User: The target is a DUF2185 domain-containing protein from Clostridia.

Target sequence: MKMNFFTALSRRKNDCTNFPFSDKPNTACFTCSHVLEEHKPILYVSHDEDGYWSFLCGGSHTEKEMRLVALSEILDIDGSMADLAGLDYGQYAEAEDEKGNWVVGRE

Starting nanobody, numbered sequentially along its chain: QLQLVESGGGLVQAGGSMRLSCAASGTYRIAWWGWHRQAPGKQRELVAKIAVPFTEYDDSVKGRFTISRDNTKNTVYLQMNSLKVEDTAVYYCAAIPVADVGKIYWGQGTQVTVSS

A model of the two together, with the target as the first chain:
Amino acid sequence: MKMNFFTALSRRKNDCTNFPFSDKPNTACFTCSHVLEEHKPILYVSHDEDGYWSFLCGGSHTEKEMRLVALSEILDIDGSMADLAGLDYGQYAEAEDEKGNWVVGRE
Amino acid sequence: QLQLVESGGGLVQAGGSMRLSCAASGTYRIAWWGWHRQAPGKQRELVAKIAVPFTEYDDSVKGRFTISRDNTKNTVYLQMNSLKVEDTAVYYCAAIPVADVGKIYWGQGTQVTVSS
């Protein structure tokens, strides 16, 4: 599917200034190969005490499955992550499925 | 601008140990550290990397090399044990800051020479 010429030219300025996280769009964050390459849903999100963001599937991970991406790429994968932008340092959220029923905890 | 300063290289006999250090300037937070090496006539290769809780090693150094970090000193280390002549290379640290995942910074390199 191609964007039409008019849609590409009418890009909204508010999207450039309304990034949902306080962190900048190119901020480094972690994900897993299951989310990035296998397209599994993000079911675990953490904002650790040092301020690192992680967006992982709900399964087990080896070190070789971890990936580093821009925070904006996470929103491209799953725009609903904007709903979790308010997680404070040391908080995490888990869901059992894609319905957005997040359970917030503290690490 | 982020600057990386390596130290700890030098001459060591085979079977010996050596620890490399690399400190990032200022208060930059680092998302990813890597140690790379380049032996004469070869391409630069990743030896070990560390990001937050996980590490990964090239197969040729597993069990002999250990990467670690100290966030309070903004420093990464490479402990190299059971050194072999094949480990002789210039070792470079690399870092990706949290502020911009598109930027990778390199140290100037430190020579490690393993003599038989």

All structures and effects on binding here are computed rather than measured.

The first trial is A31L, in the binder's CDR1. How does it fare?

Advisor: Predicted binding is weaker. Ala31 rests against the target's Leu68, and with leucine the binder cannot be placed reliably on the target. The site may have room only for a small side chain.

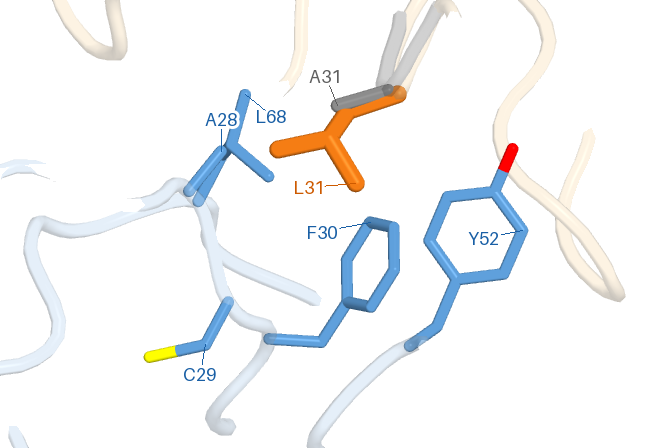
A31L laid onto the earlier pose, with the old side chain gray, the new one orange, and target residues Ala28, Cys29, Phe30, Tyr52 and Leu68 blue. Only one of the repeated predictions is pictured each time, with dashes for its possible hydrogen bonds; the text goes by what most predictions agree on, which may be fewer bonds.

User: What about G102I, in CDR3?

Advisor: It weakens predicted binding relative to the start. Gly102 only grazes the target's Asn26, and the variant's contacts are uncertain. Glycine allows backbone shapes that a branched residue resists, so the cost may lie in the loop's conformation.

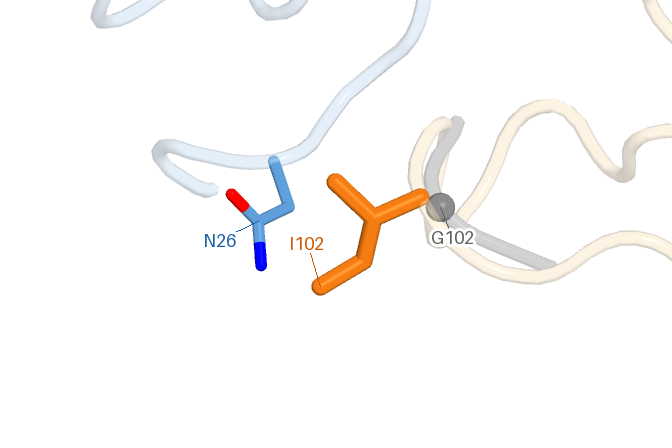
G102I beside the target's Asn26.

User: And I30L/A99L, which spans CDR1 and CDR3?

Advisor: The pair is predicted to bind more weakly. Ile30 makes a backbone hydrogen bond to the target's Tyr52, while Ala99 brushes its Asn26 and Thr27. With no dependable model of the new complex, neither substitution can be singled out.

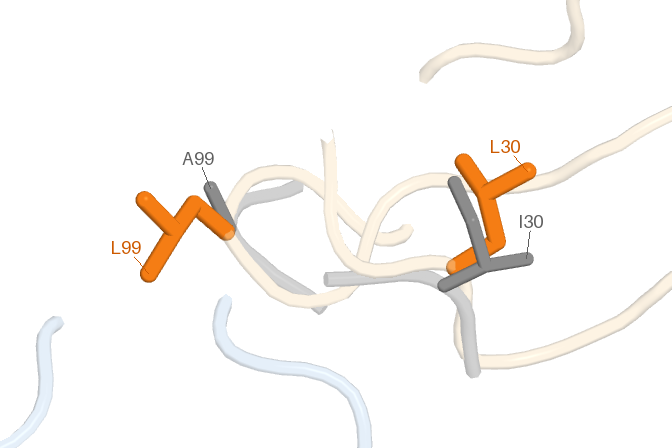
I30L/A99L, with no target residue near enough to be drawn.

User: What does D100K do in CDR3?

Advisor: Modelled binding becomes weaker. Asp100 hydrogen-bonds to the target's Asn26, whereas the lysine variant finds no clear placement. Replacing a short hydrogen-bond acceptor with a long, positive donor plausibly removes that link.

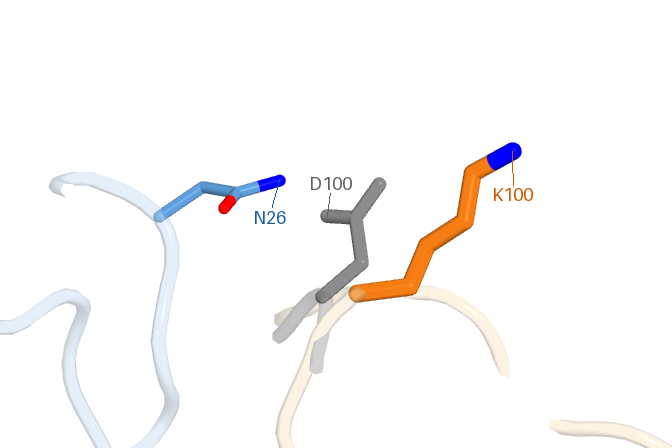
D100K next to Asn26 of the target.

User: How does A31K/D100F compare with the start?

Advisor: Its predicted binding is weaker. Lysine brings length and charge where Ala31 meets the target's nonpolar Leu68, and a phenylalanine side chain cannot reproduce the hydrogen bond from Asp100 to the target's Asn26. Either could be responsible, and the new contacts are unresolved.

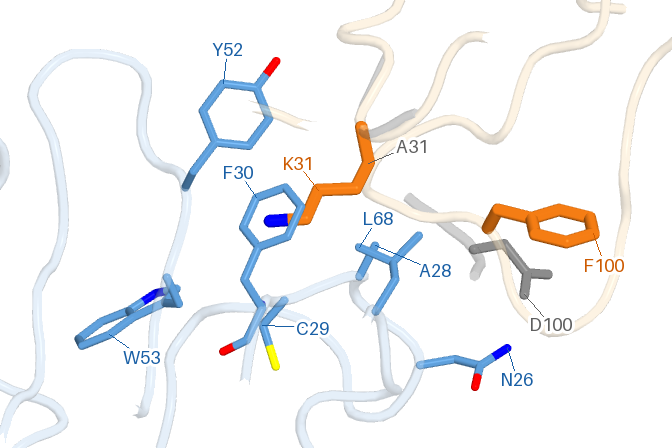
A31K/D100F laid onto the earlier pose, among target residues including Asn26, Phe30, Tyr52 and Leu68.

User: The next trial is E56Y, in CDR2. What happens?

Advisor: Weaker binding is predicted. Glu56 lies against the target's Lys64, and the tyrosine variant has no trustworthy bound arrangement. Losing a negative charge beside lysine may hurt, as may the bulk of the ring.

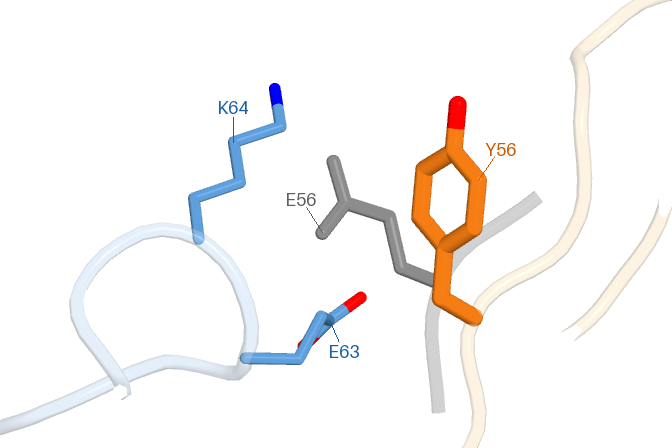
E56Y with the target's Glu63 and Lys64.

User: What is the result of D100T?

Advisor: Predicted binding is weaker, so the start remains the best design so far. Threonine is small and polar, but the complex is too uncertain to show it taking over the bond to the target's Asn26. Together with the lysine result, this suggests that polarity alone is insufficient and that aspartate's charge or geometry matters.

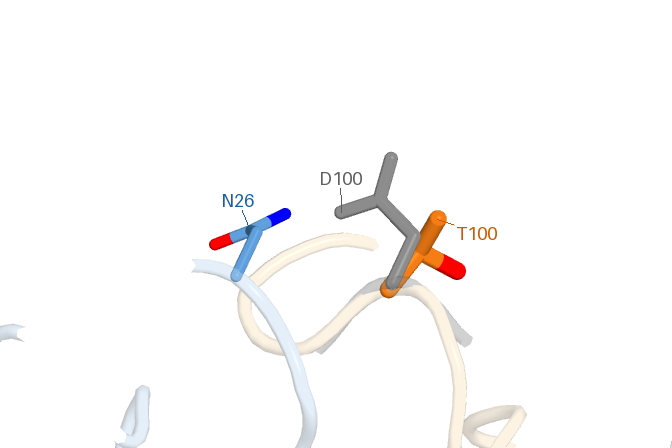
D100T near the target's Asn26.

User: And F54K/T55K, at neighbouring CDR2 positions?

Advisor: This variant is expected to bind more weakly. Phe54 nestles against the target's Phe30, Glu63 and Met66, and Thr55 hydrogen-bonds to that same glutamate. Lysines might seem to suit an acidic neighbour, yet no convincing complex emerges. Added charge probably cannot replace the ring's packing and the short polar contact, though their shares cannot be separated.

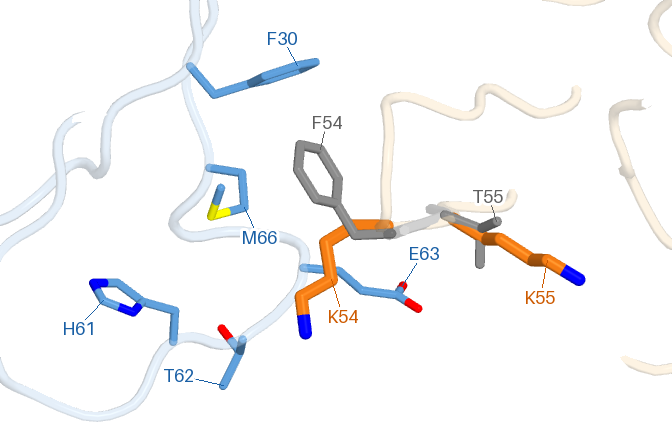
F54K/T55K with target residues Phe30, His61, Thr62, Glu63 and Met66.

User: How does E56D turn out?

Advisor: Predicted binding is stronger, and E56D is carried forward in the best design so far. Where Glu56 simply leans on the target's Lys64, Asp56 forms a salt bridge with it. Aspartate keeps the charge on a side chain one carbon shorter, which appears to position the carboxylate better.

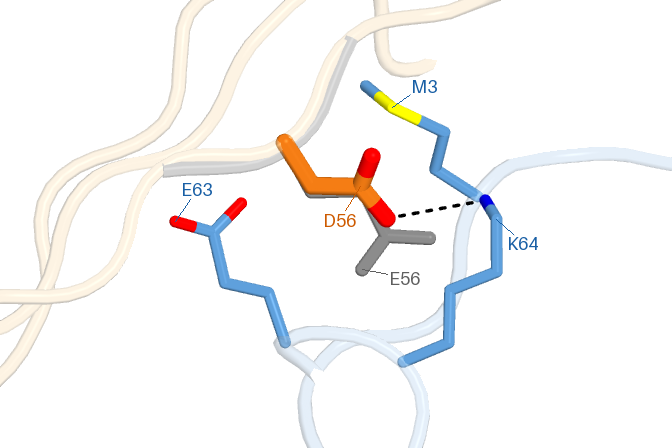
E56D, with the old binder laid onto the new pose, near the target's Met3, Glu63 and Lys64.

User: On that background, what does F54W/D100L do?

Advisor: It makes predicted binding far weaker. In the E56D design, Phe54 contacts the target's Glu63 and Met66, while Asp100 only skims its Asn26. The variant cannot be positioned with any certainty. Tryptophan may be too large, and leucine removes a charge from a polar spot, but the trial isolates neither effect.

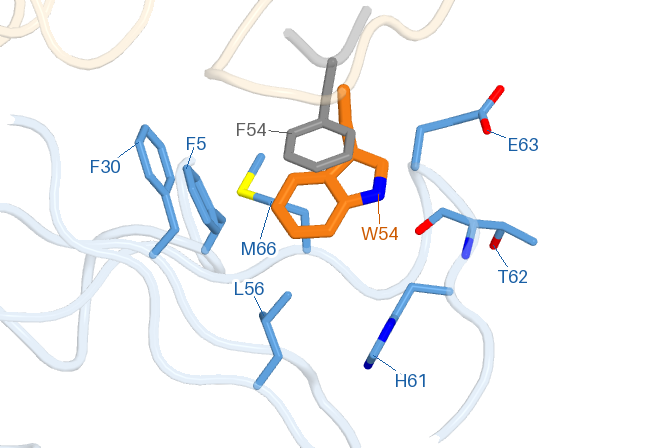
F54W among target residues including Phe5, Phe30, Glu63 and Met66.

User: What about K49I/V98Y, in CDR2 and CDR3?

Advisor: Predicted binding is essentially unchanged, and the pair is not kept. Lys49 lies against the target's Phe5, whereas Ile49 has no lasting contact. Tyr98 retains valine's backbone pairing with the target's Ala28 and its packing against Tyr52, and adds contact with Thr27 and hydrogen bonds to Asp23 and the Gly51 backbone. Elsewhere, the binder's Ala31 gains contact with the target's Tyr52, and the binder's Phe54 with the target's Phe30. These gains may be offset by the loss at position 49.

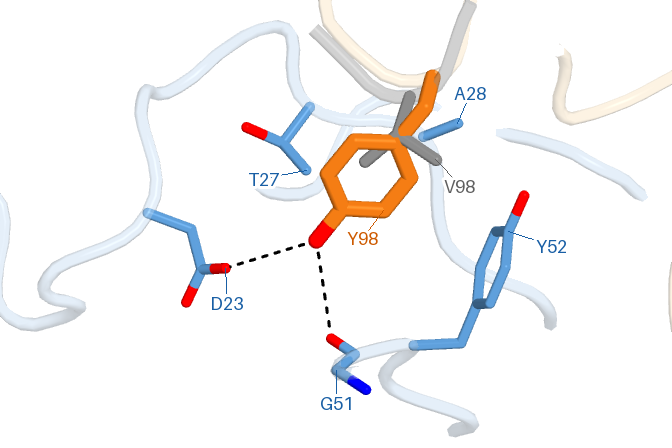
V98Y with the target's Asp23, Thr27, Ala28, Gly51 and Tyr52.

User: How does V101L fare in CDR3?

Advisor: Computed binding is weaker than for the E56D design. Val101 pairs its backbone with that of the target's Asn26 and fits against Ala28, Leu68, Val69 and Ala70. Leucine is also hydrophobic but yields no well-defined complex, so its longer shape may not fit there.

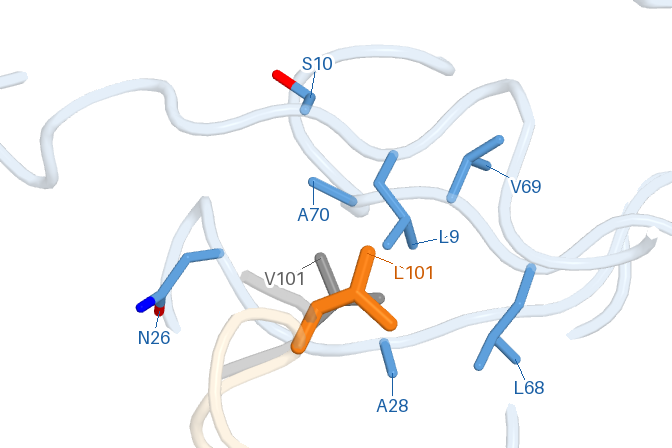
V101L among target residues including Asn26, Ala28, Leu68, Val69 and Ala70.

User: And V101S at the same position?

Advisor: Here predicted binding is much weaker. No reliable placement is found, but a small, polar serine would presumably give up valine's packing against the target's Ala28 and Leu68 through Ala70. The position seems to need both compactness and nonpolar character.

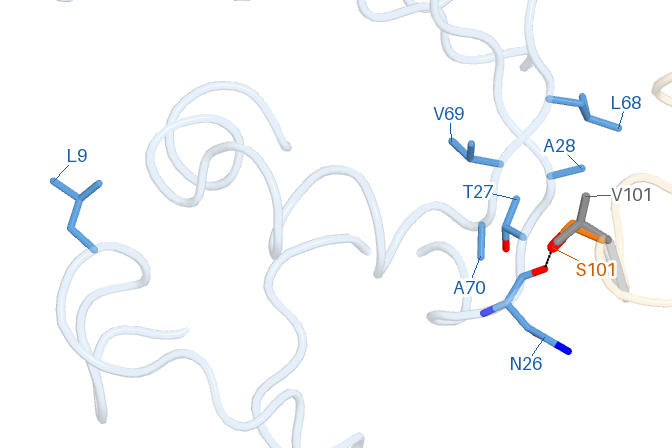
V101S with target residues including Asn26, Ala28, Leu68, Val69 and Ala70.

User: What does V98I do by itself?

Advisor: Binding is predicted to be far weaker. Val98 makes a backbone bond with the target's Ala28 and touches its Tyr52, while the isoleucine variant's interface is undetermined. The contacts do not explain so large a loss, and size alone is unlikely to, since tyrosine is tolerated alongside K49I.

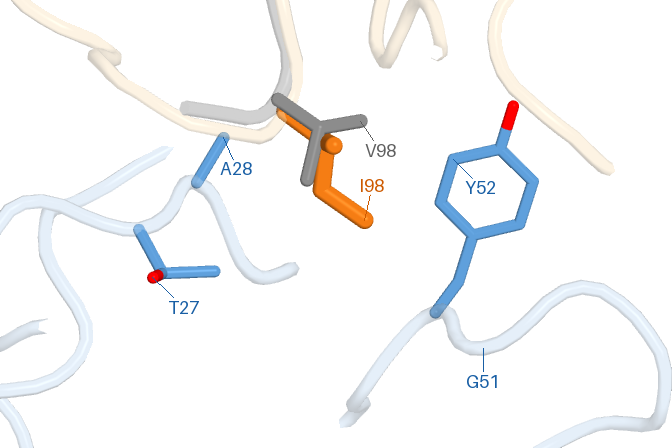
V98I beside the target's Thr27, Ala28, Gly51 and Tyr52.

User: What comes of I30L/W32L, both in CDR1?

Advisor: Predicted binding is far stronger, and both substitutions join E56D in the best design so far. Leu30 keeps the backbone hydrogen bond to the target's Tyr52. Trp32 touches the target's Phe5, Phe6 and Leu68, and Leu32 retains Phe5 and Leu68. The binder's framework residues His36 and Leu46 now reach Phe5, and its Pro53 meets the target's Phe30. Meanwhile, the binder's Ile96 loses contact with Leu68, and its Val101 with Val69.

A smaller side chain at 32 may let the target's N-terminal segment settle against the framework. Still, neither substitution is tested alone, and I30L also appears in the pair with A99L that weakens predicted binding, so the credit belongs to the combination.

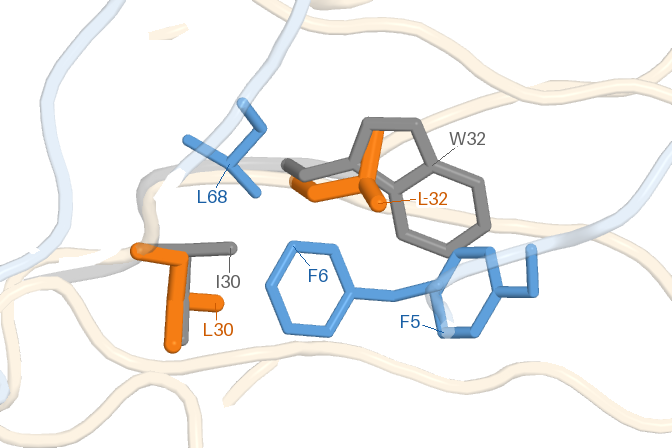
I30L/W32L with the target's Phe5, Phe6 and Leu68.

User: From there, how does R29I in CDR1 do?

Advisor: Much weaker binding is predicted. Arg29 hydrogen-bonds to the backbone of the target's Asp50, and with isoleucine no credible bound structure appears. A short hydrocarbon side chain has neither arginine's reach nor its donor groups, which probably accounts for the loss.

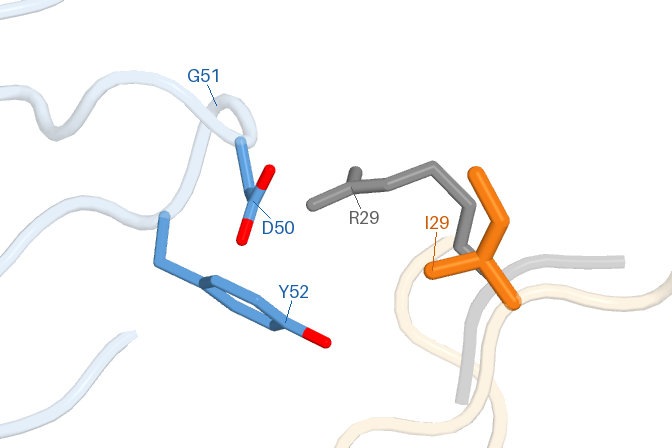
R29I near the target's Asp50, Gly51 and Tyr52.

User: And I96W, in CDR3?

Advisor: It greatly weakens predicted binding. Ile96 sits against the target's Phe5 and Phe6, and the tryptophan variant's position is unclear. Although aromatic rings can pack well together, the large, rigid indole may crowd a space that isoleucine already fills.

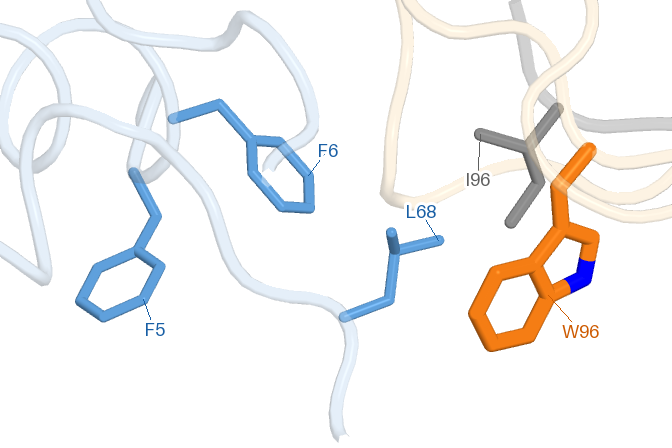
I96W beside the target's Phe5, Phe6 and Leu68.

User: Which design is best overall?

Advisor: The one carrying I30L/W32L/E56D. Its predicted binding is far stronger than that of the start, and its interface is modelled with confidence.

Its sequence is: QLQLVESGGGLVQAGGSMRLSCAASGTYRLALWGWHRQAPGKQRELVAKIAVPFTDYDDSVKGRFTISRDNTKNTVYLQMNSLKVEDTAVYYCAAIPVADVGKIYWGQGTQVTVSS

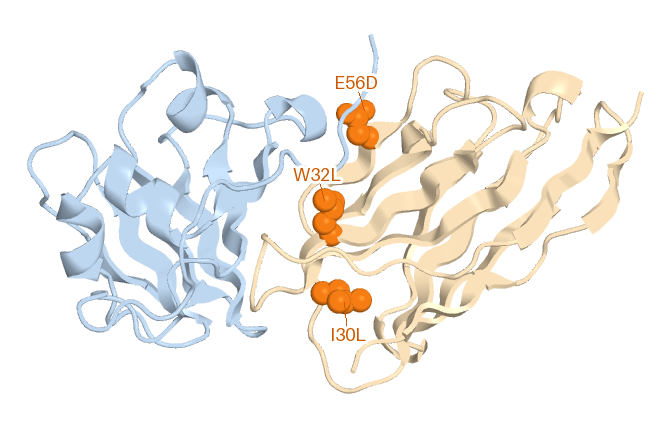
The whole final complex, with the target pale blue, the binder pale orange and the side chains of I30L/W32L/E56D as orange spheres.

User: What does this target want from a binder?

Advisor: The predictions favor closely fitted hydrophobic side chains. The target's Phe5 is surrounded by the binder's Leu32, His36, Leu46, Lys49, Ala94, Ile96 and Ile104, so the framework contributes as well as the loops. The target's Leu68 suits a small Ala31 and a medium-sized Leu32, the latter favored together with Leu30. Binder residues 51 to 54 cover the target's Phe30, with Pro53 and Phe54 also reaching its Met66. In CDR3, valines at 98 and 101 combine compact packing with backbone bonds to the target's Ala28 and Asn26.

Around this packing, the predictions favor specific polar links from binder to target: Arg29 to the Asp50 backbone, Thr55 to Glu63 and Asp100 to Asn26. A short acidic residue is preferred at 56, although in the final model Asp56 lies against the target's Met3 and no longer bridges to Lys64, so that salt bridge may not be essential.

They disfavor extra bulk at binder positions 31, 96, 101 and 102, serine at 101, isoleucine at 29 or 98, tyrosine at 56, paired lysines at 54 and 55, and every tested replacement of Asp100. Even one added carbon at Val98 or Val101 weakens predicted binding, so shape appears to matter as much as hydrophobicity.